Client: The target is the acyl carrier protein of Nocardia tengchongensis: MIVLRDGLRDELAKVLGCPAAEVDDTATFEDLGIDSVFGVMFIQSVNRRYGLKEPLDLTERCRDLDELDRYLATRIPEASR

The starting nanobody, numbered sequentially along its chain, is: DVQLVESGGGLVQAGGSLGLSCAASGTLNKHNRMGWYRQAPGKQREMVATSSRSGNTNYADSAKGRFTISRDNAKNTVYLQMNSLKPEDTAVYYCNYIGVDSYYRLYEYWGQGTQVTVSS

Computed backbone of the complex, before any changes:
């Protein structure tokens, strides 16, 4: 969903300390420099934003925003309530 | 617990340079990032630069090209070299430490801050 992807990019940009427009959607989290600290911070912020309780190591199981978007799309309708 | 001690702040003329350092001590997490934030009067605290133990760095746009973060893992110390300083860089600069444990819990610590004043 377009709204979900924009939200994920916004949260990732906050963790990276850059404007959302500078986030390369096609890069892997590894290529973006997402280490364990940034990974946990990012997923915590995503969980908070969407009312989710997804595992905090999710950036180790989803390689990029596309995989994360697809994973979360199956979970958002119920978790946002 | 982690303790952070900043040093290197002071008064400098516009166009000048200043180096900050921050030493971390105590029980450090294996995976951590250290960095610098700043807060000017009446503004929100903002990120300046951060560095992981492996040397992955991030910079705010306002710092790119002028500031350099570096890290000495043996001393658990992070440095911020600030060049071409402007009056708008005047702020209290805070050292920040964020670590993660094997249960993916975050541990965040802050230094007491060091004043940087850039005169015109």
């Amino acid at each position: 969903m377009i709204v979900l992807r924009d939200g994920l990019r916004d949260e990732l940009a906050k963790v990276l300390g850059c404007p959302a427009a500078e986030v390369d959607d096609t890069a892997t989290f590894e290529d973006l420099g997402i280490d364990s600290v940034f990974g946990v911070m990012f997923i915590q912020s995503v969980n908070r934003r969407y009312g989710l309780k997804e595992p905090l190591d999710l950036t180790e199981r989803c390689r990029d925003l596309d995989e994360l978007d697809r994973y979360l799309a199956t979970r958002i309708p119920e978790a946002s309530r | 617990d982690v303790q952070l001690v900043e040093s290197g702040g002071g008064l400098v003329q516009a166009g000048g340079s200043l180096g900050l350092s921050c030493a971390a001590s105590g029980t450090l997490n294996k995976h951590n990032r250290m960095g610098w934030y700043r807060q000017a009067p009446g503004k929100q605290r903002e990120m300046v630069a951060t560095s992981s133990r492996s040397g992955n760095t991030n910079y705010a746009d306002s710092a790119k090209g002028r500031f350099t973060i570096s890290r000495d893992n043996a001393k658990n110390t992070v440095y911020l070299q600030m060049n071409s300083l402007k009056p708008e860089d005047t702020a209290v600069y805070y050292c920040n430490y964020i670590g993660v444990d094997s249960y993916y819990r975050l541990y965040e610590y802050w230094g007491q801050g060091t004043q940087v004043t850039v005169s015109s």

Consultant: All structures and changes in binding here are computed from modelled interfaces, not measured.

Client: What does R33Q/Y104K do to the starting binder?

Consultant: It is predicted to bind far worse. The binder's R33, in CDR1, makes a salt bridge with target D35 and lies against V37 and F38, while its Y104, in CDR3, rests on target V40, L56 and D57. Glutamine gives up the charge and lysine the ring. No reliable pose emerges, and either loss could be responsible.

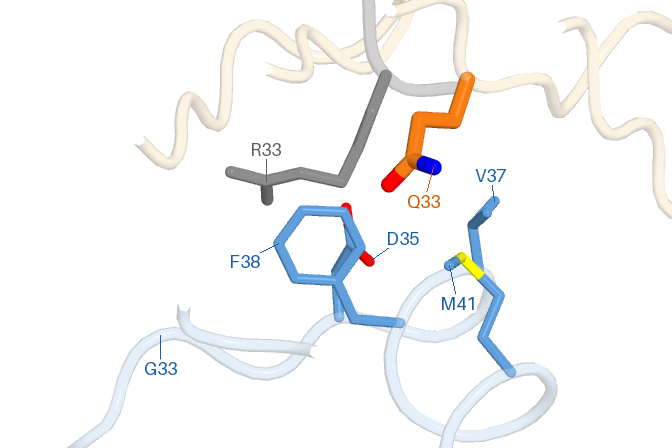
R33Q is shown near target D35, V37 and F38, with the old side chain gray, the new one orange and target residues blue. Only one of the repeated predictions is pictured each time, with dashes for its possible hydrogen bonds; the description keeps to bonds found in a majority of the models.

Client: And R33N/Y104W?

Consultant: The calculation strongly disfavors it and finds no dependable pose. Tryptophan keeps a ring at binder position 104, though a bulkier one, while asparagine is short and neutral and cannot replace the salt bridge to target D35.

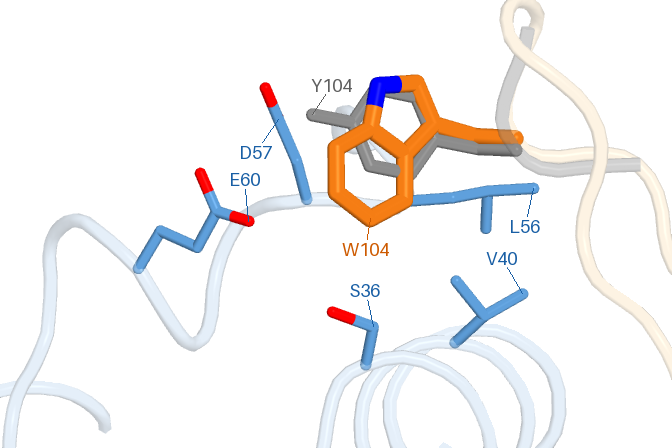
Y104W is shown with target V40, L56 and D57.

Client: What about V100Y/Y104L, both in CDR3?

Consultant: The predicted effect is strongly negative. The binder's V100 sits against S36, V37 and V40 on a target helix, where tyrosine might be too large. With the pose uncertain and position 104 also changed, that is only an inference.

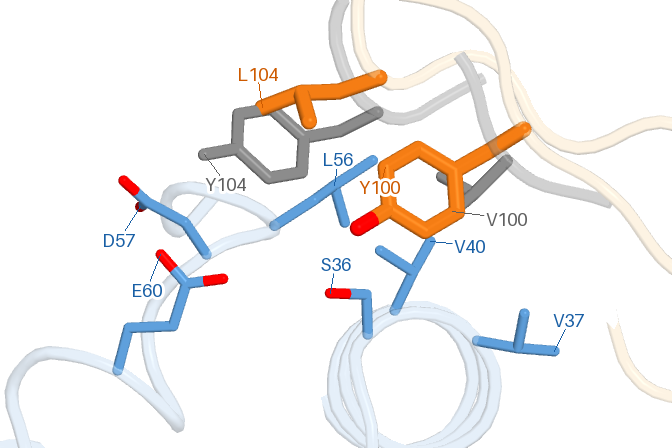
V100Y/Y104L is laid onto the earlier pose near target S36, V37, V40 and L56.

Client: How does H31Y/Y59L fare?

Consultant: It is expected to be a much weaker binder. H31 in CDR1 touches target S36, and Y59 in CDR2 has no consistent partner. The variant has no trustworthy pose, and those sparse contacts do not explain so large a drop.

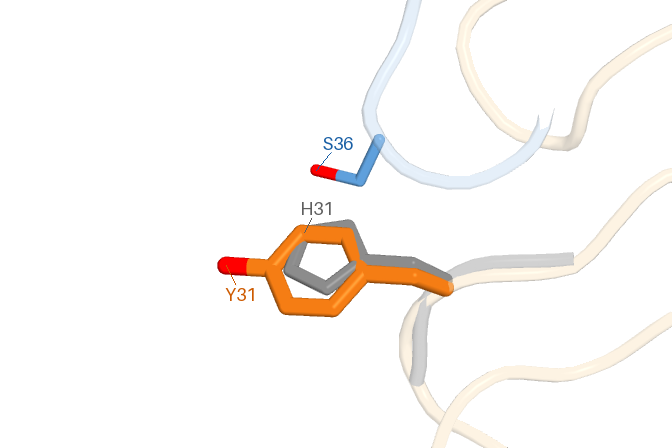
H31Y is laid onto the earlier pose beside target S36.

Client: What happens with T50E/S52T in CDR2?

Consultant: It is predicted to destabilize the complex greatly, leaving no clear pose. The binder's T50 only grazes target F38, and its S52 grazes D35. A glutamate may be unwelcome near a hydrophobic ring and an acid, though the added methyl at 52 could also matter.

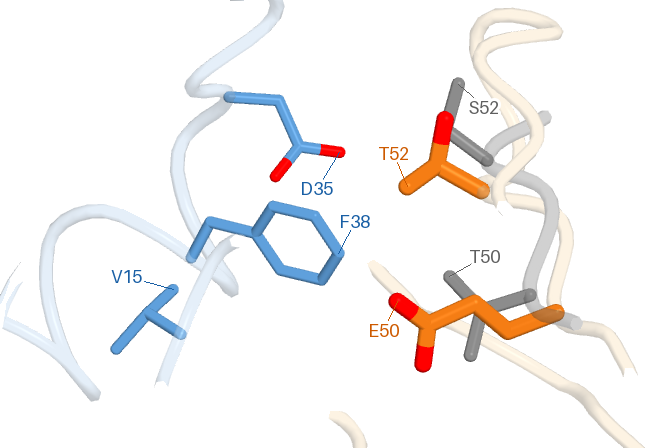
T50E/S52T is shown with target V15, D35 and F38.

Client: And Y104N/L106F?

Consultant: This is heavily disfavored, with no convincing pose. The binder's L106, in CDR3, meets the hydrophobic V40 and M41 of the target. Phenylalanine may crowd them, while asparagine at 104 offers less nonpolar surface to target V40 and L56.

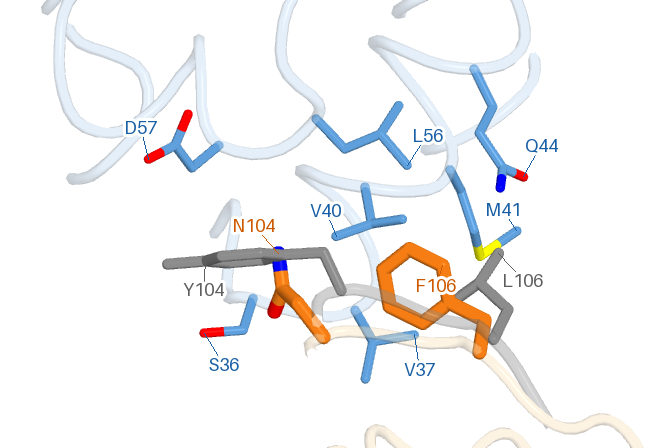
Y104N/L106F is laid onto the earlier pose near target V40, M41, L56 and D57.

Client: What about H31D/Y59G?

Consultant: It is predicted to bind better and becomes the running best. The binder's D31 hydrogen-bonds to target S36, which histidine merely touched, and a carboxylate is a good acceptor for a serine hydroxyl. G59, like the tyrosine, makes no lasting contact. The binder's framework M47 now reaches target L16, while its N58 loses a hydrogen bond to that residue's backbone. Either substitution could supply the gain.

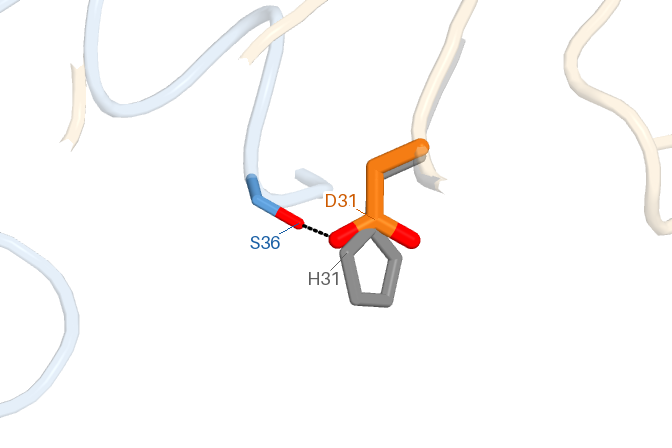
H31D is shown beside target S36.

Client: Starting from that design, what does D31N/G59Y do?

Consultant: The predicted effect is negative. The binder's N31 touches target S36 without the hydrogen bond. With tyrosine back at 59, binder M47 leaves target L16, N58 regains its backbone bond and N56 touches target G33. Binder D61 also comes close to the like-charged target E22. This supports keeping D31 and G59 together, without separating their roles.

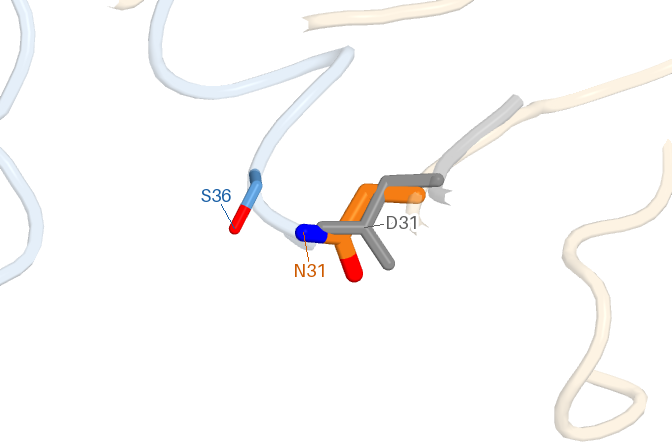
D31N is shown beside target S36.

Client: How about N58I/Y104F?

Consultant: Predicted binding is essentially unchanged, so the running best stays. In CDR2, I58 adds target G33 to the F38 contact that asparagine made. The binder's Y104 hydrogen-bonds to target E60 in the running best; phenylalanine loses that bond, keeps V40 and D57, and gains L56. Binder D61 again approaches target E22, so gains and losses may cancel.

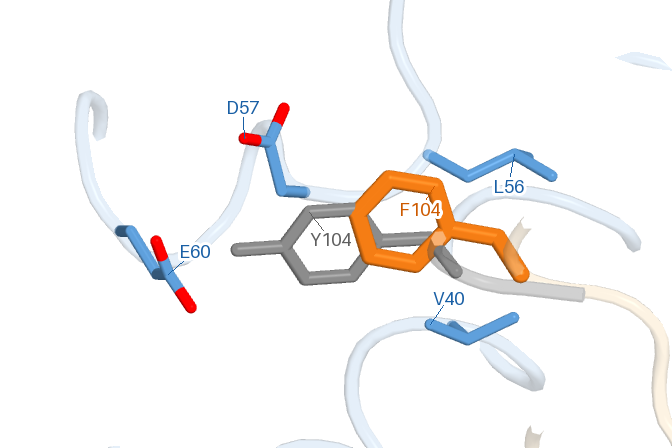
Y104F is shown with target V40, L56, D57 and E60.

Client: And N58V/Y104L?

Consultant: The calculation favors it, making it the new running best. The binder's V58 contacts target L16, G33 and F38, where asparagine met only F38, so a compact hydrophobic group seems to suit this patch. L104 gives up the bond to target E60 but covers V40, L56 and D57. The two share the credit, and leucine at 104 is evidently acceptable here, which casts suspicion on V100Y in the earlier pairing.

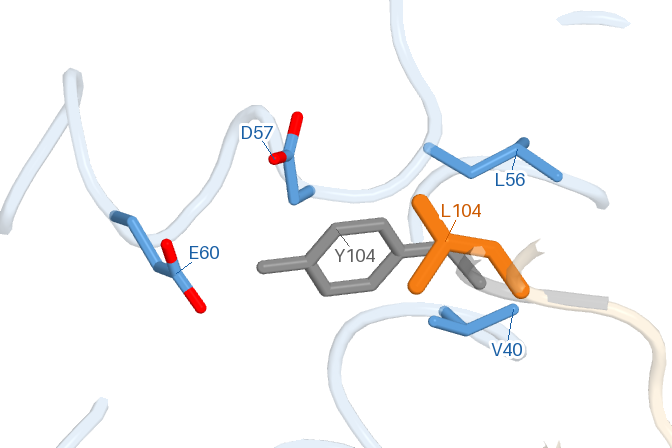
Y104L is shown with target V40, L56, D57 and E60.

Client: What does N32Q/R33L do to this design?

Consultant: It is expected to be a far weaker binder, with no settled pose. The binder's N32 only brushes target V37. Leucine at 33 might suit target V37 and F38 but cannot pair with D35, which is the likelier cost.

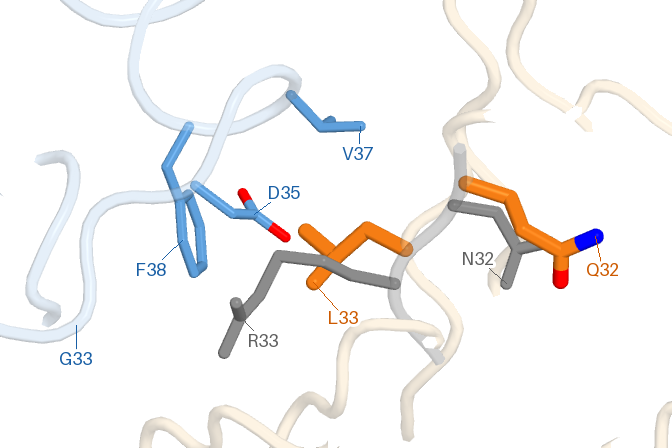
N32Q/R33L is shown with target G33, D35, V37 and F38.

Client: What about R33K/L106M?

Consultant: It is predicted to bind much worse, and its pose is unresolved. Lysine keeps the charge but lacks arginine's flat, multiply hydrogen-bonding tip for target D35. Methionine is more flexible than the leucine lying against target V40 and M41, so it may contribute too.

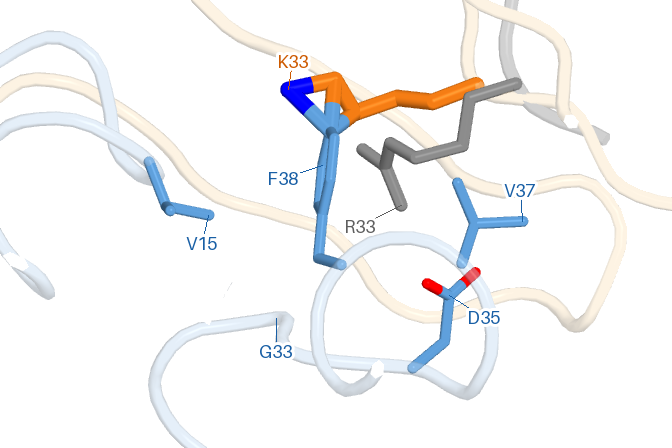
R33K is shown near target D35, V37 and F38.

Client: And S52E/L104V?

Consultant: The predicted effect is large and negative. Where serine made only glancing contact, the binder's E52 puts a negative charge against target D35, and binder R33 loses its close packing with that aspartate. The shorter V104 keeps target V40 and L56 but misses D57. Both repulsion and lost reach are plausible causes.

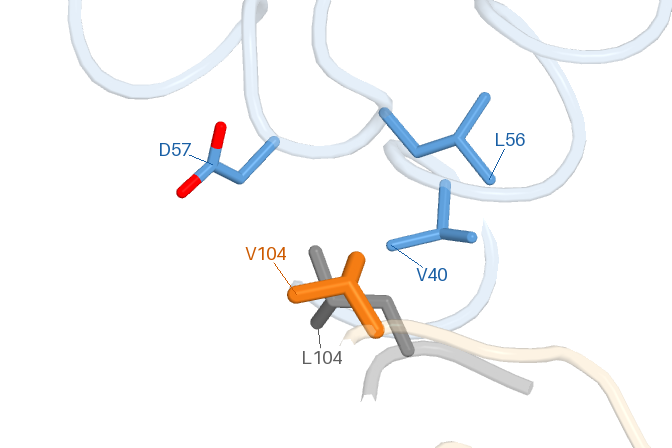
L104V is shown with target V40, L56 and D57.

Client: How does V58I/L106Y fare?

Consultant: It is strongly disfavored by the calculation. The binder's I58 keeps valine's partners, target L16, G33 and F38, and its Y106 adds target Q44 to V40 and M41. The contacts do not explain the drop, though the larger side chains may fit less comfortably.

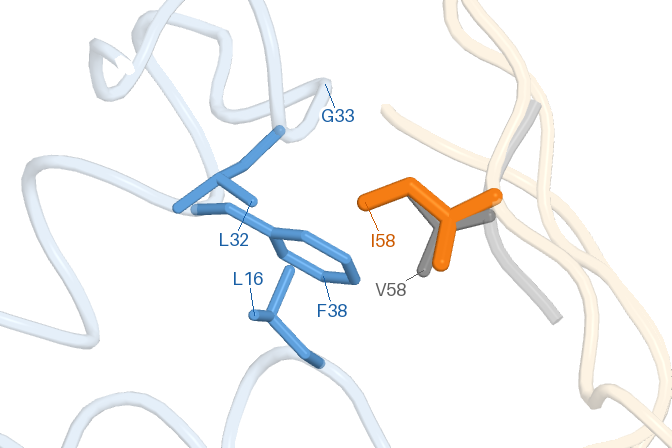
V58I is shown with target L16, L32, G33 and F38.

Client: What about R53S/N56Q in CDR2?

Consultant: It is predicted to stabilize the complex and becomes the running best. Binder position 53 has no consistent contact before or after, and Q56 touches target G33 just as asparagine did. The differences lie elsewhere: binder R33 gains a hydrogen bond to the backbone of target G33, M47 meets target F38 and S52 settles against target D35, while binder V100 leaves target V40. The pair may help indirectly, by letting the binder sit more snugly on this target loop.

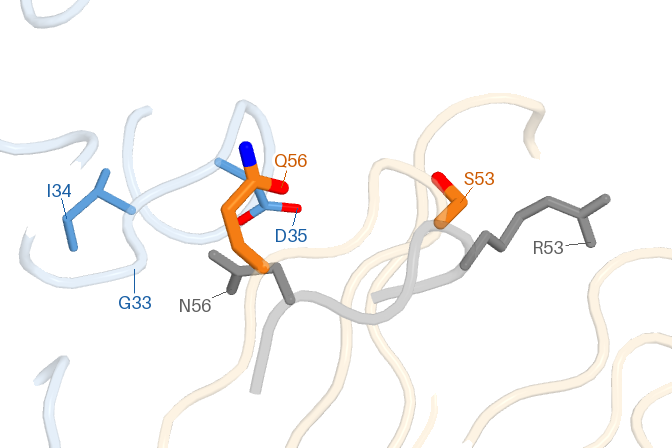
R53S/N56Q is shown with target G33, I34 and D35.

Client: With those carried forward, what does L104V/L106V do?

Consultant: It is predicted to bind far worse. The binder's V104 retains only target L56, losing V40 and D57. V106 merely skims target V40 and Q44, where leucine lay against V40 and M41. Valine appears too short to cover this surface, although the two losses cannot be separated.

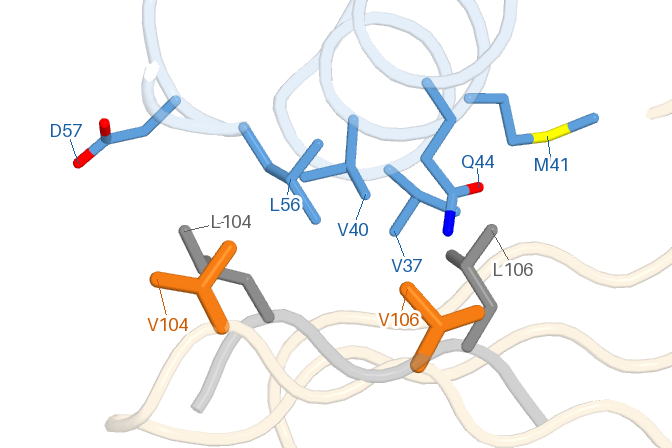
L104V/L106V is shown with target V40, M41, Q44, L56 and D57.

Client: And Q56N/V58L?

Consultant: Expect a much weaker binder. The binder's N56 still touches target G33, but its L58 loses that glycine while keeping L16 and F38. Binder R33 also loses its bond to the glycine's backbone. That bond arrives and leaves with Q56, suggesting a link, though leucine's different shape could also disturb it.

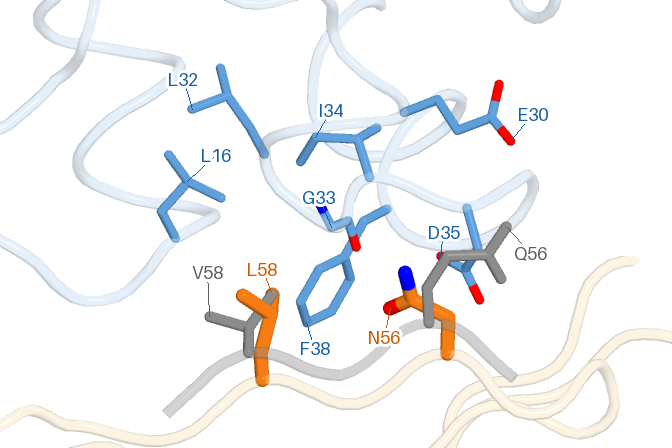
Q56N/V58L is shown with target L16, G33, D35 and F38.

Client: What happens with R33K/V58I?

Consultant: It is predicted to destabilize the complex sharply. The binder's K33 still touches target V37 and F38, but makes neither the salt bridge to D35 nor the bond to the G33 backbone. Binder I58 loses target L16, and M47 loses both L16 and F38. Positive charge alone seems insufficient at 33, though isoleucine may share the blame.

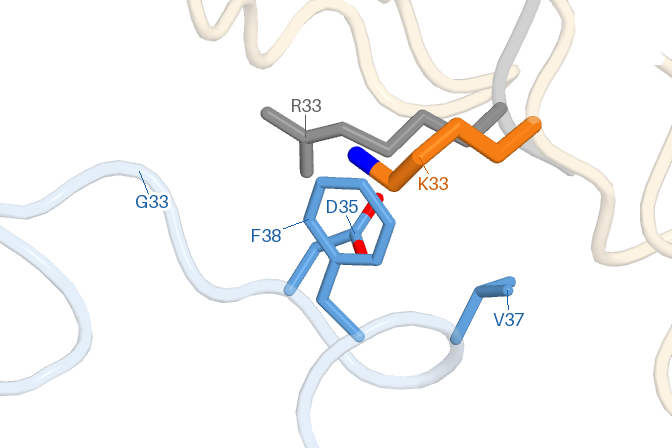
R33K is shown with target G33, D35, V37 and F38.

Client: And T50H/V100Y?

Consultant: The calculation disfavors it heavily, and the binder adopts a different pose. Its Y100 contacts target V37, F38 and M41, where valine met only V37. H50 lightly touches target L16 and G17 instead of F38. The added bulk may displace the binder, so these extra contacts belong to another arrangement altogether.

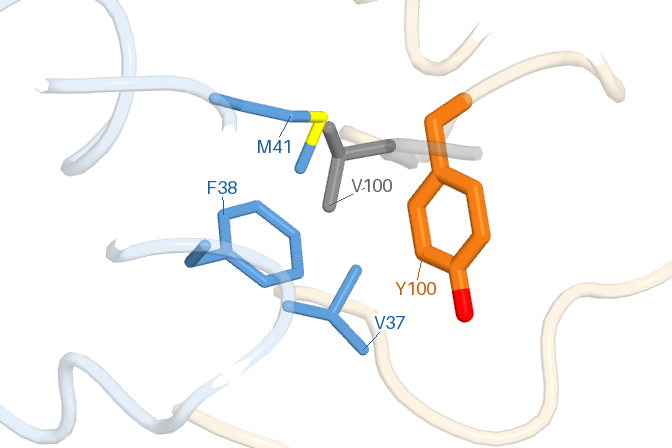
V100Y is shown near target V37, F38 and M41, with the old binder laid onto the new pose.

Client: Which design is best overall?

Consultant: The one carrying H31D/R53S/N56Q/N58V/Y59G/Y104L, which has a confidently modelled interface and is predicted to bind far better than the start: DVQLVESGGGLVQAGGSLGLSCAASGTLNKDNRMGWYRQAPGKQREMVATSSSSGQTVGADSAKGRFTISRDNAKNTVYLQMNSLKPEDTAVYYCNYIGVDSYLRLYEYWGQGTQVTVSS

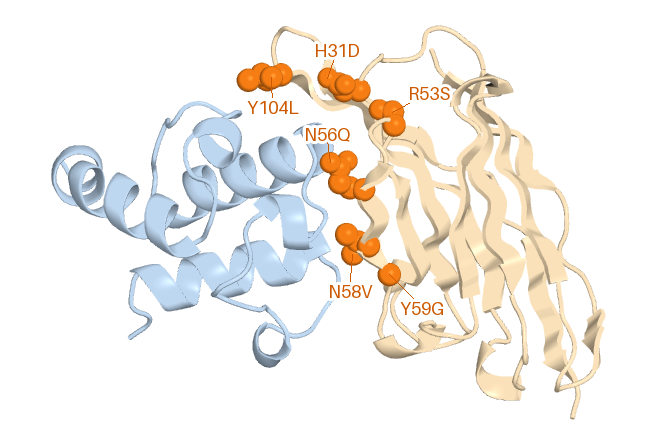
The whole final complex shows the target in pale blue, the binder in pale orange and the side chains that differ from the start as orange spheres.

Client: So what does this target want from a binder?

Consultant: The predictions favor a polar anchor flanked by hydrophobic side chains of well-matched size. The anchor is binder R33, which pairs with target D35, bonds to the backbone of target G33 and lies across V37 and F38. On one side, binder M47 and V58 cover target L16 and F38, while the small, neutral S52 sits by target D35 and Q56 by G33. On the other, binder I98 and V100 meet target V37, L106 joins I98 on target M41, and L104 and L106 cover target V40, with L104 extending to L56 and D57.

Binder D31 with G59, and S53 with Q56, are favored as pairs, although the D31 bond to target S36 is not among the final design's steady contacts. Binder D61 remains near target E22, a possible repulsion that no substitution at 61 tests.

Since every substitution comes with a partner, the cautions are inferences. The predictions disfavor replacing R33, even with lysine, placing glutamate at binder position 50 or 52, shortening the CDR3 leucines to valine, and putting aromatic rings at 100 or 106. At 58 they lean toward valine over larger side chains, as a close fit appears to matter more than added contacts.